A binder for this site on an actinomycete AMP-binding enzyme has to solve two chemical problems at once. The surface mixes tryptophans and aliphatic side chains with charged residues and backbone polar groups, so covering its nonpolar parts also risks depriving its polar parts of water.

The target sequence is: MRLVDRIKDLIKSGGEWISSVQLEAAILTHPDVEQVVVVARDDPRWVERPVAFVVLREHAAVTAEQLREHAAQQVASWWLPDEFVLVDAIPTTGTGKASKEALRRSLRSA

The starting design, a 93-residue minibinder, is: GDDEIKAAKKEFKKKLAKAKKKFKKKGNPPGMVLVPFFVSIIEALDDDDDDDVDVDDVDVDDDGDDEEDLKNLQKEGNKFMDFILAKLEAENQ

Structure prediction before any mutation:
């Protein structure tokens, strides 16, 4: 995989390069998480900050705060998403893959 | 050009090896994912098998502050990334 393909998965927050893929992997280790997608949200101070959209497994009782505590065991504190948004489903593209662009667009509309 | 990228890659590989060895000795603190992250970035630069740096030969100091060591690694990784991307952008001009 070439570097240019890797850049699309990176978030630059206050000059810090953060990997959305590694954040997703860290959060996905929680047994109650069925799917997770991390995207950049525009931030007036840091330029970009990570936000996690999480689909929980059926009957899961985990909270966003507990997910944050789980991720904190695995990633540096400045990598932690500003928000864990619990959603029923992640939007998909025409190919059936998760649409990070749709999620980024939803954050700008909110 | 290529010589500057190669030199920067070699220098950053040394810093990564040092950090990896130090964190392994300390029990792999939170945030150690910086190491495989930056390794994957180096590997994405090309397919050339460039193993000039022997990670087993890197000496490491005794215990420091894990958070400070992680911040230093992130800082060095940021410098490396910014340098490489600027060079690749210039070569596309």
């Amino acid at each position: 995989m070439r570097l240019v393909d890797r850049i699309k998965d990176l978030i630059k927050s206050g000059g810090e390069w953060i990997s959305s893929v590694q954040l997703e992997a860290a959060i996905l280790t929680h047994p109650d998480v069925e799917q997770v997608v991390v995207v950049a949200r525009d931030d007036p101070r840091w330029v970009e900050r990570p936000v996690a959209f999480v689909v929980l497994r059926e009957h899961a009782a985990v909270t966003a705060e507990q997910l944050r505590e789980h991720a904190a065991q695995q990633v540096a504190s400045w990598w932690l998403p500003d928000e864990f948004v619990l959603v029923d489903a992640i939007p998909t593209t025409g190919t059936g893959k998760a649409s990070k662009e749709a999620l980024r667009r939803s954050l700008r509309s909110a | 050009g290529d010589d500057e990228i190669k030199a920067a890659k070699k220098e950053f590989k040394k810093k990564l090896a040092k950090a990896k060895k130090k964190f392994k000795k300390k029990g792999n603190p939170p945030g150690m994912v910086l190491v495989p992250f930056f390794v994957s970035i180096i590997e994405a630069l090309d397919d050339d098998d460039d193993d000039d740096v022997d990670v087993d030969d890197v000496d490491v100091d005794d215990d420091g502050d894990d958070e400070e060591d992680l911040k230093n690694l992130q800082k060095e990784g940021n410098k490396f990334m910014d340098f490489i991307l600027a060079k690749l952008e210039a070569e596309n001009q």

The binder meets the target through its second and third helices. Each round mutates the baseline, meaning the best design so far. All structures and binding changes described here are predictions of a computational model, not experimental observations.

Round 1 changes L to P at position 45, where the leucine rests against target L3 at the end of helix 2. The modelled interaction gets weaker, and the mutation is dropped. Proline finds no stable partner, and neighbouring binder A44 loses its packing and backbone hydrogen bond with target L3. Lacking an amide hydrogen, proline probably distorts this turn, and new contacts from binder S40 and I84 do not compensate.

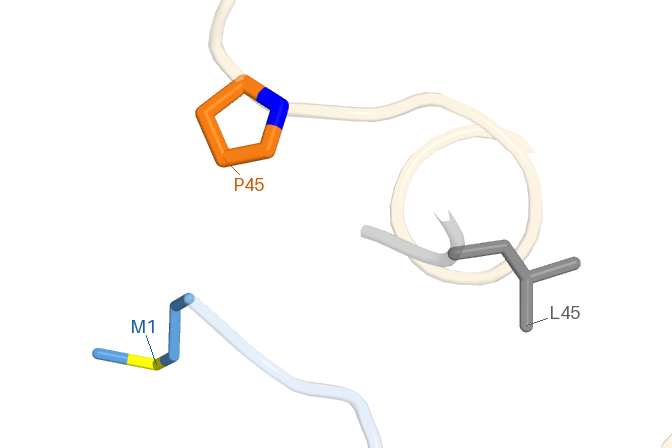
L to P at position 45 near target M1, with the old binder overlaid on the new pose, the old side chain gray, the new one orange and the target blue. Dashes in these pictures mark polar contacts in a single prediction; the description keeps to bonds found in a majority of the models.

Round 2 combines L to E at position 70 with M to I at position 81. In helix 3, the original residues lie against target W78 and W17, respectively. The pair is predicted to be beneficial and enters the baseline. E70 only grazes target A76 and W78, while I81 retains the W17 contact. Binder F37 exchanges target Q22 for W17, and binder I84 reaches target L3. Better nonpolar packing may explain the gain, though neither mutation can be credited alone.

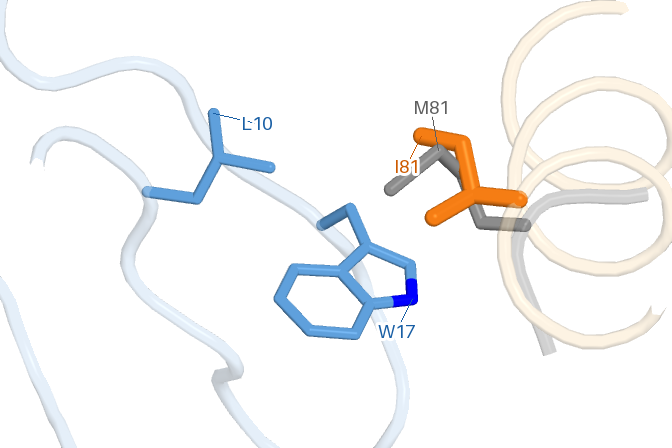
M to I at position 81, beside target L10 and W17.

Round 3 makes two mutations, F to Q at position 37 and Q to L at position 74. The phenylalanine sits among target L10, W17, S19 and W79, and the glutamine hydrogen-bonds to target W78, W79 and the W17 backbone. By the score, the variant is far inferior, and it is discarded. It cannot be placed reliably on the target, plausibly because it gives up both an aromatic anchor and a hydrogen-bonding amide.

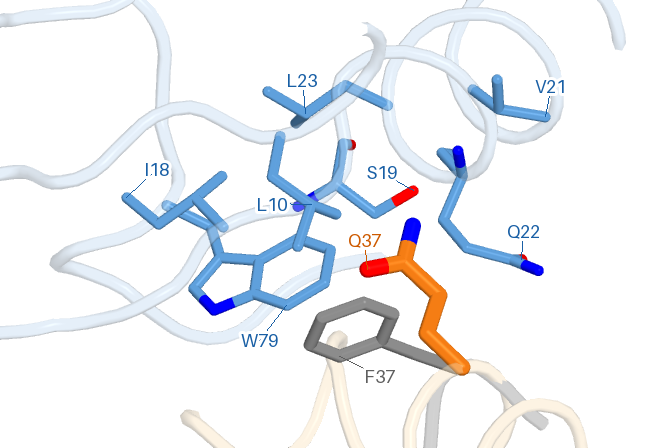
F to Q at position 37, overlaid on the earlier pose, among target L10, S19, Q22 and W79.

Round 4 changes I to V at position 84, which contacts target L3. The modelled interaction gets stronger, and valine is carried forward. It touches the same leucine with one carbon fewer, so the contacts offer no clear explanation.

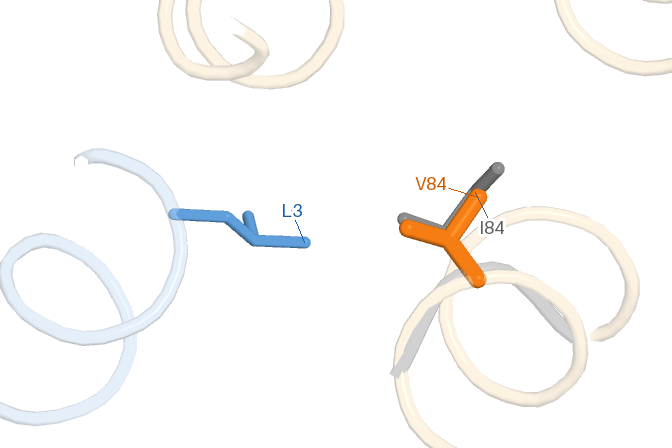
I to V at position 84, next to target L3.

Round 5 pairs L to M at position 34, which leans on target W79, with D to E at position 46, a loop site that skims target R2. The combination is predicted to be neutral, and the baseline stands. Both contacts persist, as might be expected when each side chain keeps its chemical character.

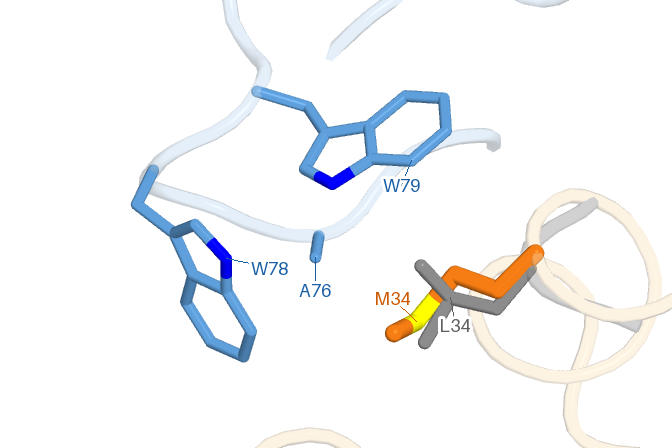
L to M at position 34, with target A76, W78 and W79.

Round 6 introduces F to K at position 37 and L to Y at position 85. F37 occupies the patch around target L10 and W79, while L85 touches target L3, I7 and W17. The pair is predicted to be strongly deleterious and is rejected. No dependable binding arrangement emerges. Burying a charge at 37 is probably costly, and tyrosine may crowd the space at 85.

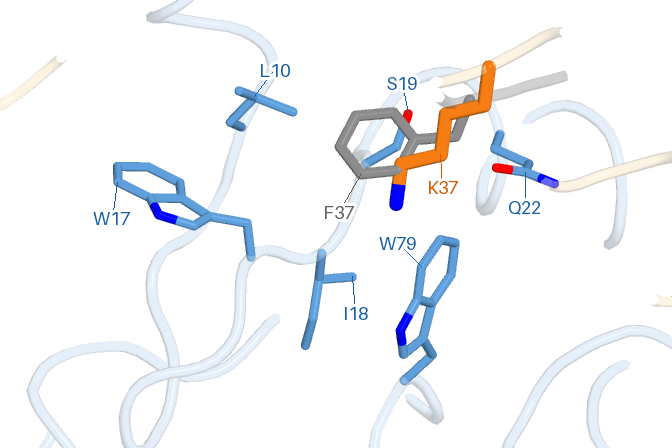
F to K at position 37, among target L10, W17, S19 and W79.

Round 7 changes K to F at position 71 and D to K at position 82. The original lysine lies along target W78, and the aspartate forms a salt bridge with target K12 and a hydrogen bond to W17. The modelled interaction gets much weaker, so neither is kept. The variant's position on the target is uncertain, but repulsion between the new lysine and target K12 is a plausible contributor.

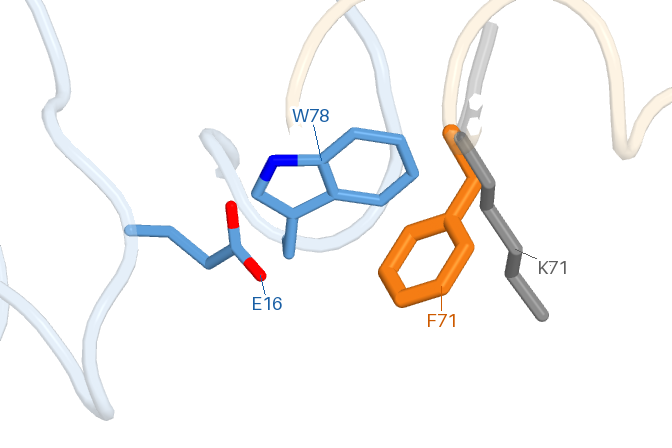
K to F at position 71, near target E16 and W78.

Round 8 tests V to T at position 33, where valine touches target W79. The result is far inferior by the score, and valine stays. Threonine hydrogen-bonds to the backbone of target Q74 in place of that packing, while binder K71 and Q74 lose their hold on target W78. Because valine and threonine are similar in shape, the likely cause is the hydroxyl, which may draw the binder into a poorer position.

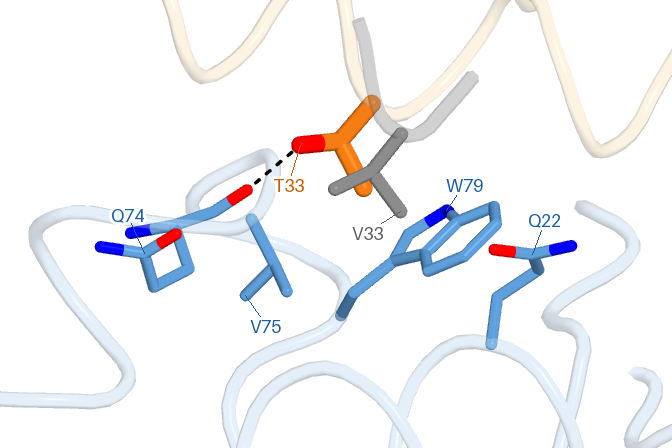
V to T at position 33, with target Q22, Q74, V75 and W79.

Round 9 combines A to F at position 44 with E to D at position 67. The alanine fits against target L3 and R6 and shares a backbone hydrogen bond with L3, whereas the glutamate only brushes target S77 and W78. Predicted to be strongly deleterious, the pair is set aside. F44 keeps only the R6 contact, and D67 has no lasting partner. The ring may be too bulky for a close approach to target L3.

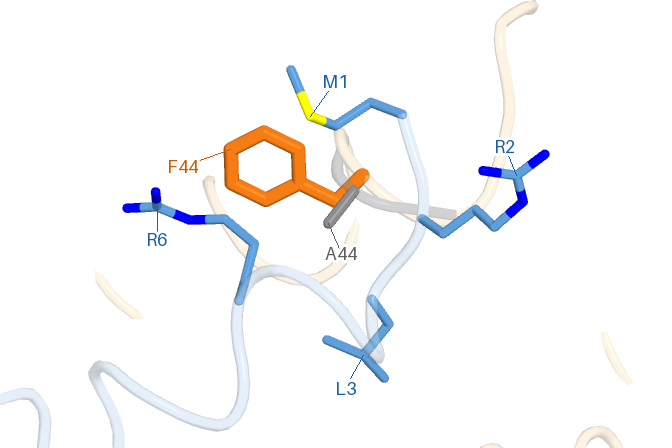
A to F at position 44, beside target R2, L3 and R6.

Round 10 changes L to K at position 45 and D to P at position 82, replacing a partner of target L3 and a partner of target K12 and W17. The modelled interaction gets far weaker, leaving the baseline unchanged. There is no trustworthy pose to inspect, but proline cannot form the salt bridge and probably disrupts helix 3, while lysine is a poorer match for leucine.

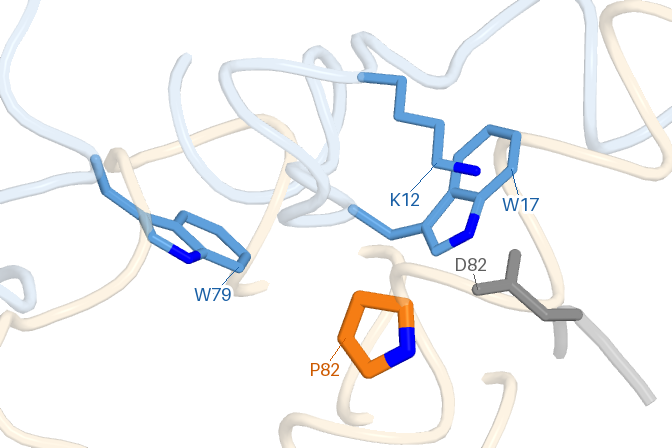
D to P at position 82, overlaid on the earlier pose, with target K12, W17 and W79.

Round 11 pairs A to G at position 44, beside target L3 and R6, with K to M at position 71, beside target W78. The score rates this variant far inferior, and it is dropped. Glycine preserves the backbone hydrogen bond but loses the packing, and methionine fails to settle against W78. Either loss could matter, as could glycine's tendency to loosen helices.

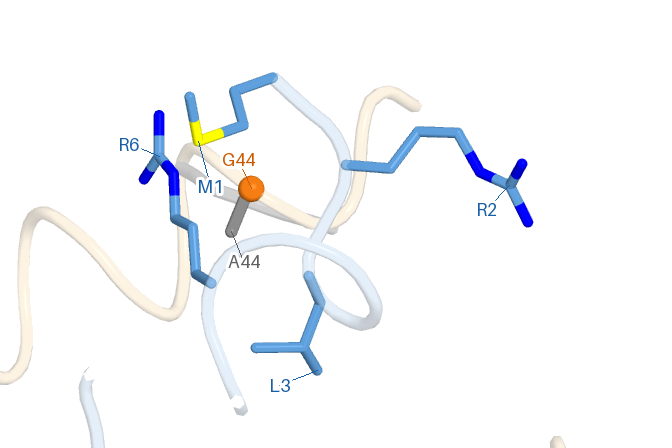
A to G at position 44, near target R2, L3 and R6.

Round 12 introduces P to N at position 36 and L to E at position 88, sites in glancing contact with target Q22 and L3, respectively. The variant is superior by the score and becomes the baseline. N36 remains marginal, but E88 lies against target R2 and L3 and hydrogen-bonds to the backbone of L3 and V4. Binder L85 also reaches target V4, although binder A44 loses its backbone hydrogen bond. The carboxylate probably caps free amide groups at the start of a target helix, and removing proline from helix 2 may also help.

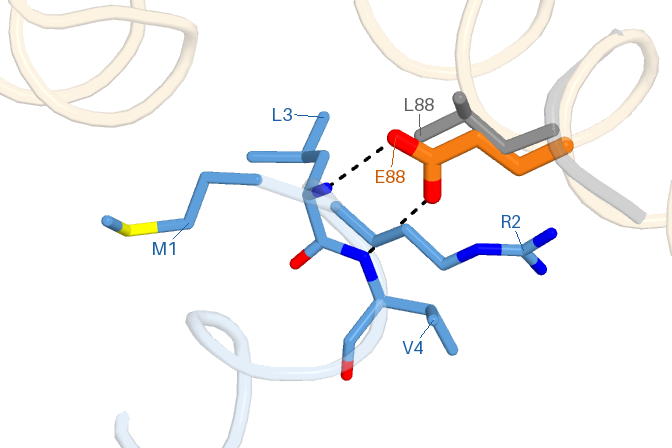
L to E at position 88, with target M1, R2, L3 and V4.

Round 13 changes K to R at position 71, which rests on target W78. The modelled interaction is essentially unchanged, so lysine remains. Arginine makes the same contact, suggesting that either long cationic side chain suits the indole ring.

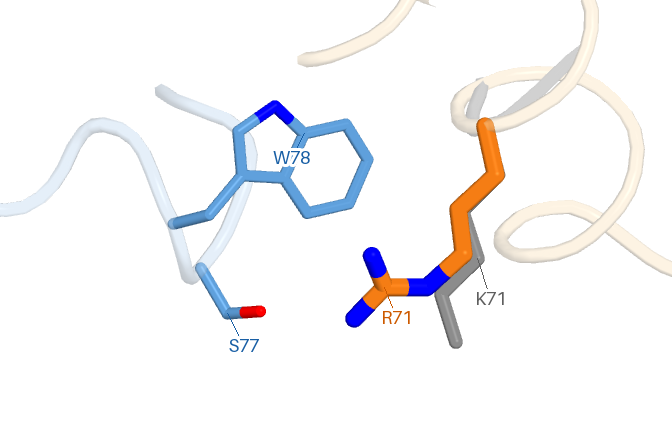
K to R at position 71, beside target S77 and W78.

Round 14 combines D to E at position 46, now without a stable target partner, with K to R at position 71, next to target W78. The pair is predicted to be neutral and is not adopted. Arginine again stands in for lysine, and E46 stays disengaged.

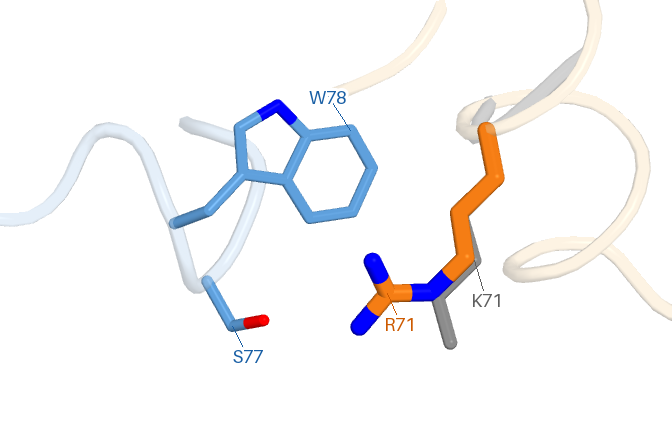
K to R at position 71, with target S77 and W78.

Round 15 joins N to S at position 28, a loop site with no persistent target contact, to K to R at position 71, on target W78. The variant is equivalent by the score, and the baseline holds. R71 keeps the contact and S28 adds none, which probably explains the lack of effect.

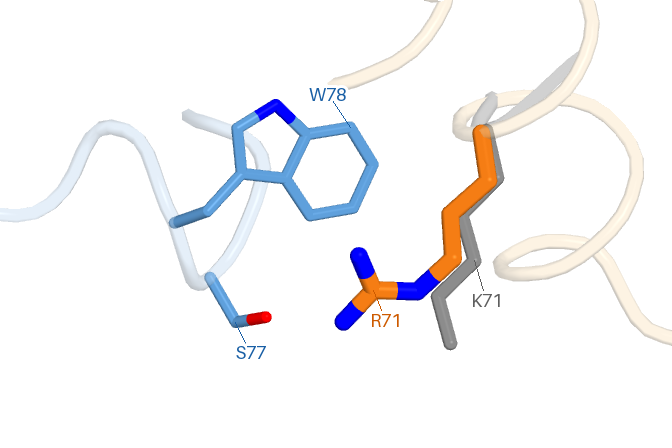
K to R at position 71, near target S77 and W78.

Round 16 changes F to N at position 37 and A to L at position 44. The ring contacts target L10, W17, S19 and W79, and the alanine touches target R6. The modelled interaction gets much weaker, and both are rejected. N37 hydrogen-bonds to the target S19 backbone but packs only against W79, while L44 reaches target R6, D9 and L10. Binder I41 and V84 lose target L3, suggesting that the new contacts come at the expense of the established nonpolar fit.

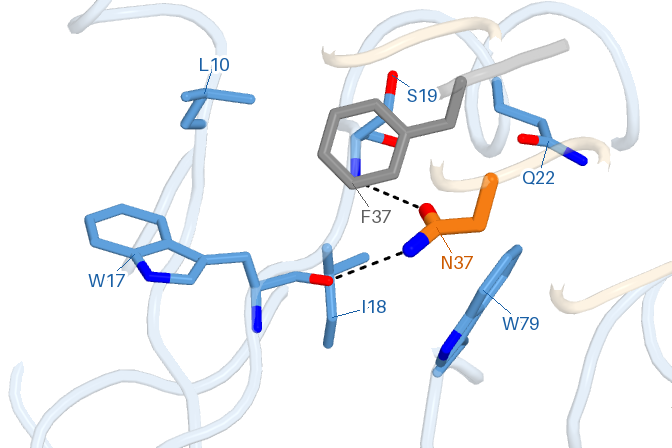
F to N at position 37, among target L10, W17, S19 and W79.

The best design is therefore the baseline from round 12, which is far superior to the start by the score. It carries P to N at position 36, L to E at position 70, M to I at position 81, I to V at position 84 and L to E at position 88.

Its sequence is: GDDEIKAAKKEFKKKLAKAKKKFKKKGNPPGMVLVNFFVSIIEALDDDDDDDVDVDDVDVDDDGDDEEDEKNLQKEGNKFIDFVLAKEEAENQ

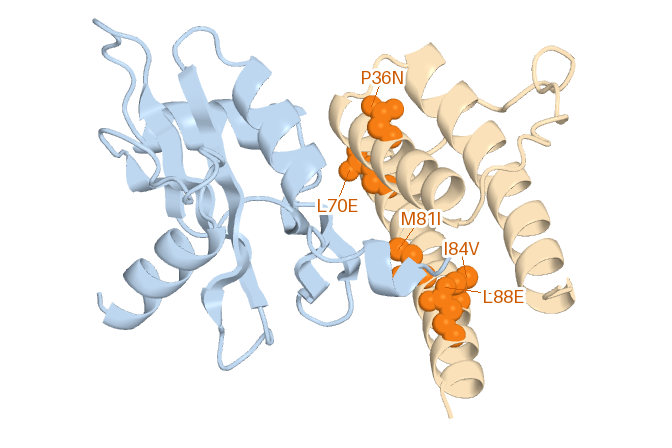
The whole final complex, with the target pale blue, the binder pale orange and side chains that differ from the start as orange spheres.

For this target, the predictions favor a nonpolar face centered on an aromatic residue at binder position 37. Aliphatic residues at 33 and 34 cover target W79, and those at 41, 45, 81, 84 and 85 cover the region around target L3 and W17. Alanine appears to suit position 44, although its alternatives appear only alongside other mutations.

Around this face, the favored polar groups have specific partners. Amides at binder positions 74 and 78 engage the target backbone around W17, aspartate at 82 pairs with target K12, glutamate at 88 meets the backbone of target L3 and V4, and lysine or arginine at 71 lies on target W78. The predictions argue against threonine at 33 and proline at 45. On the less direct evidence of paired mutations, they also discourage polar residues at 37, bulk or glycine at 44, and loss of the acid at 82.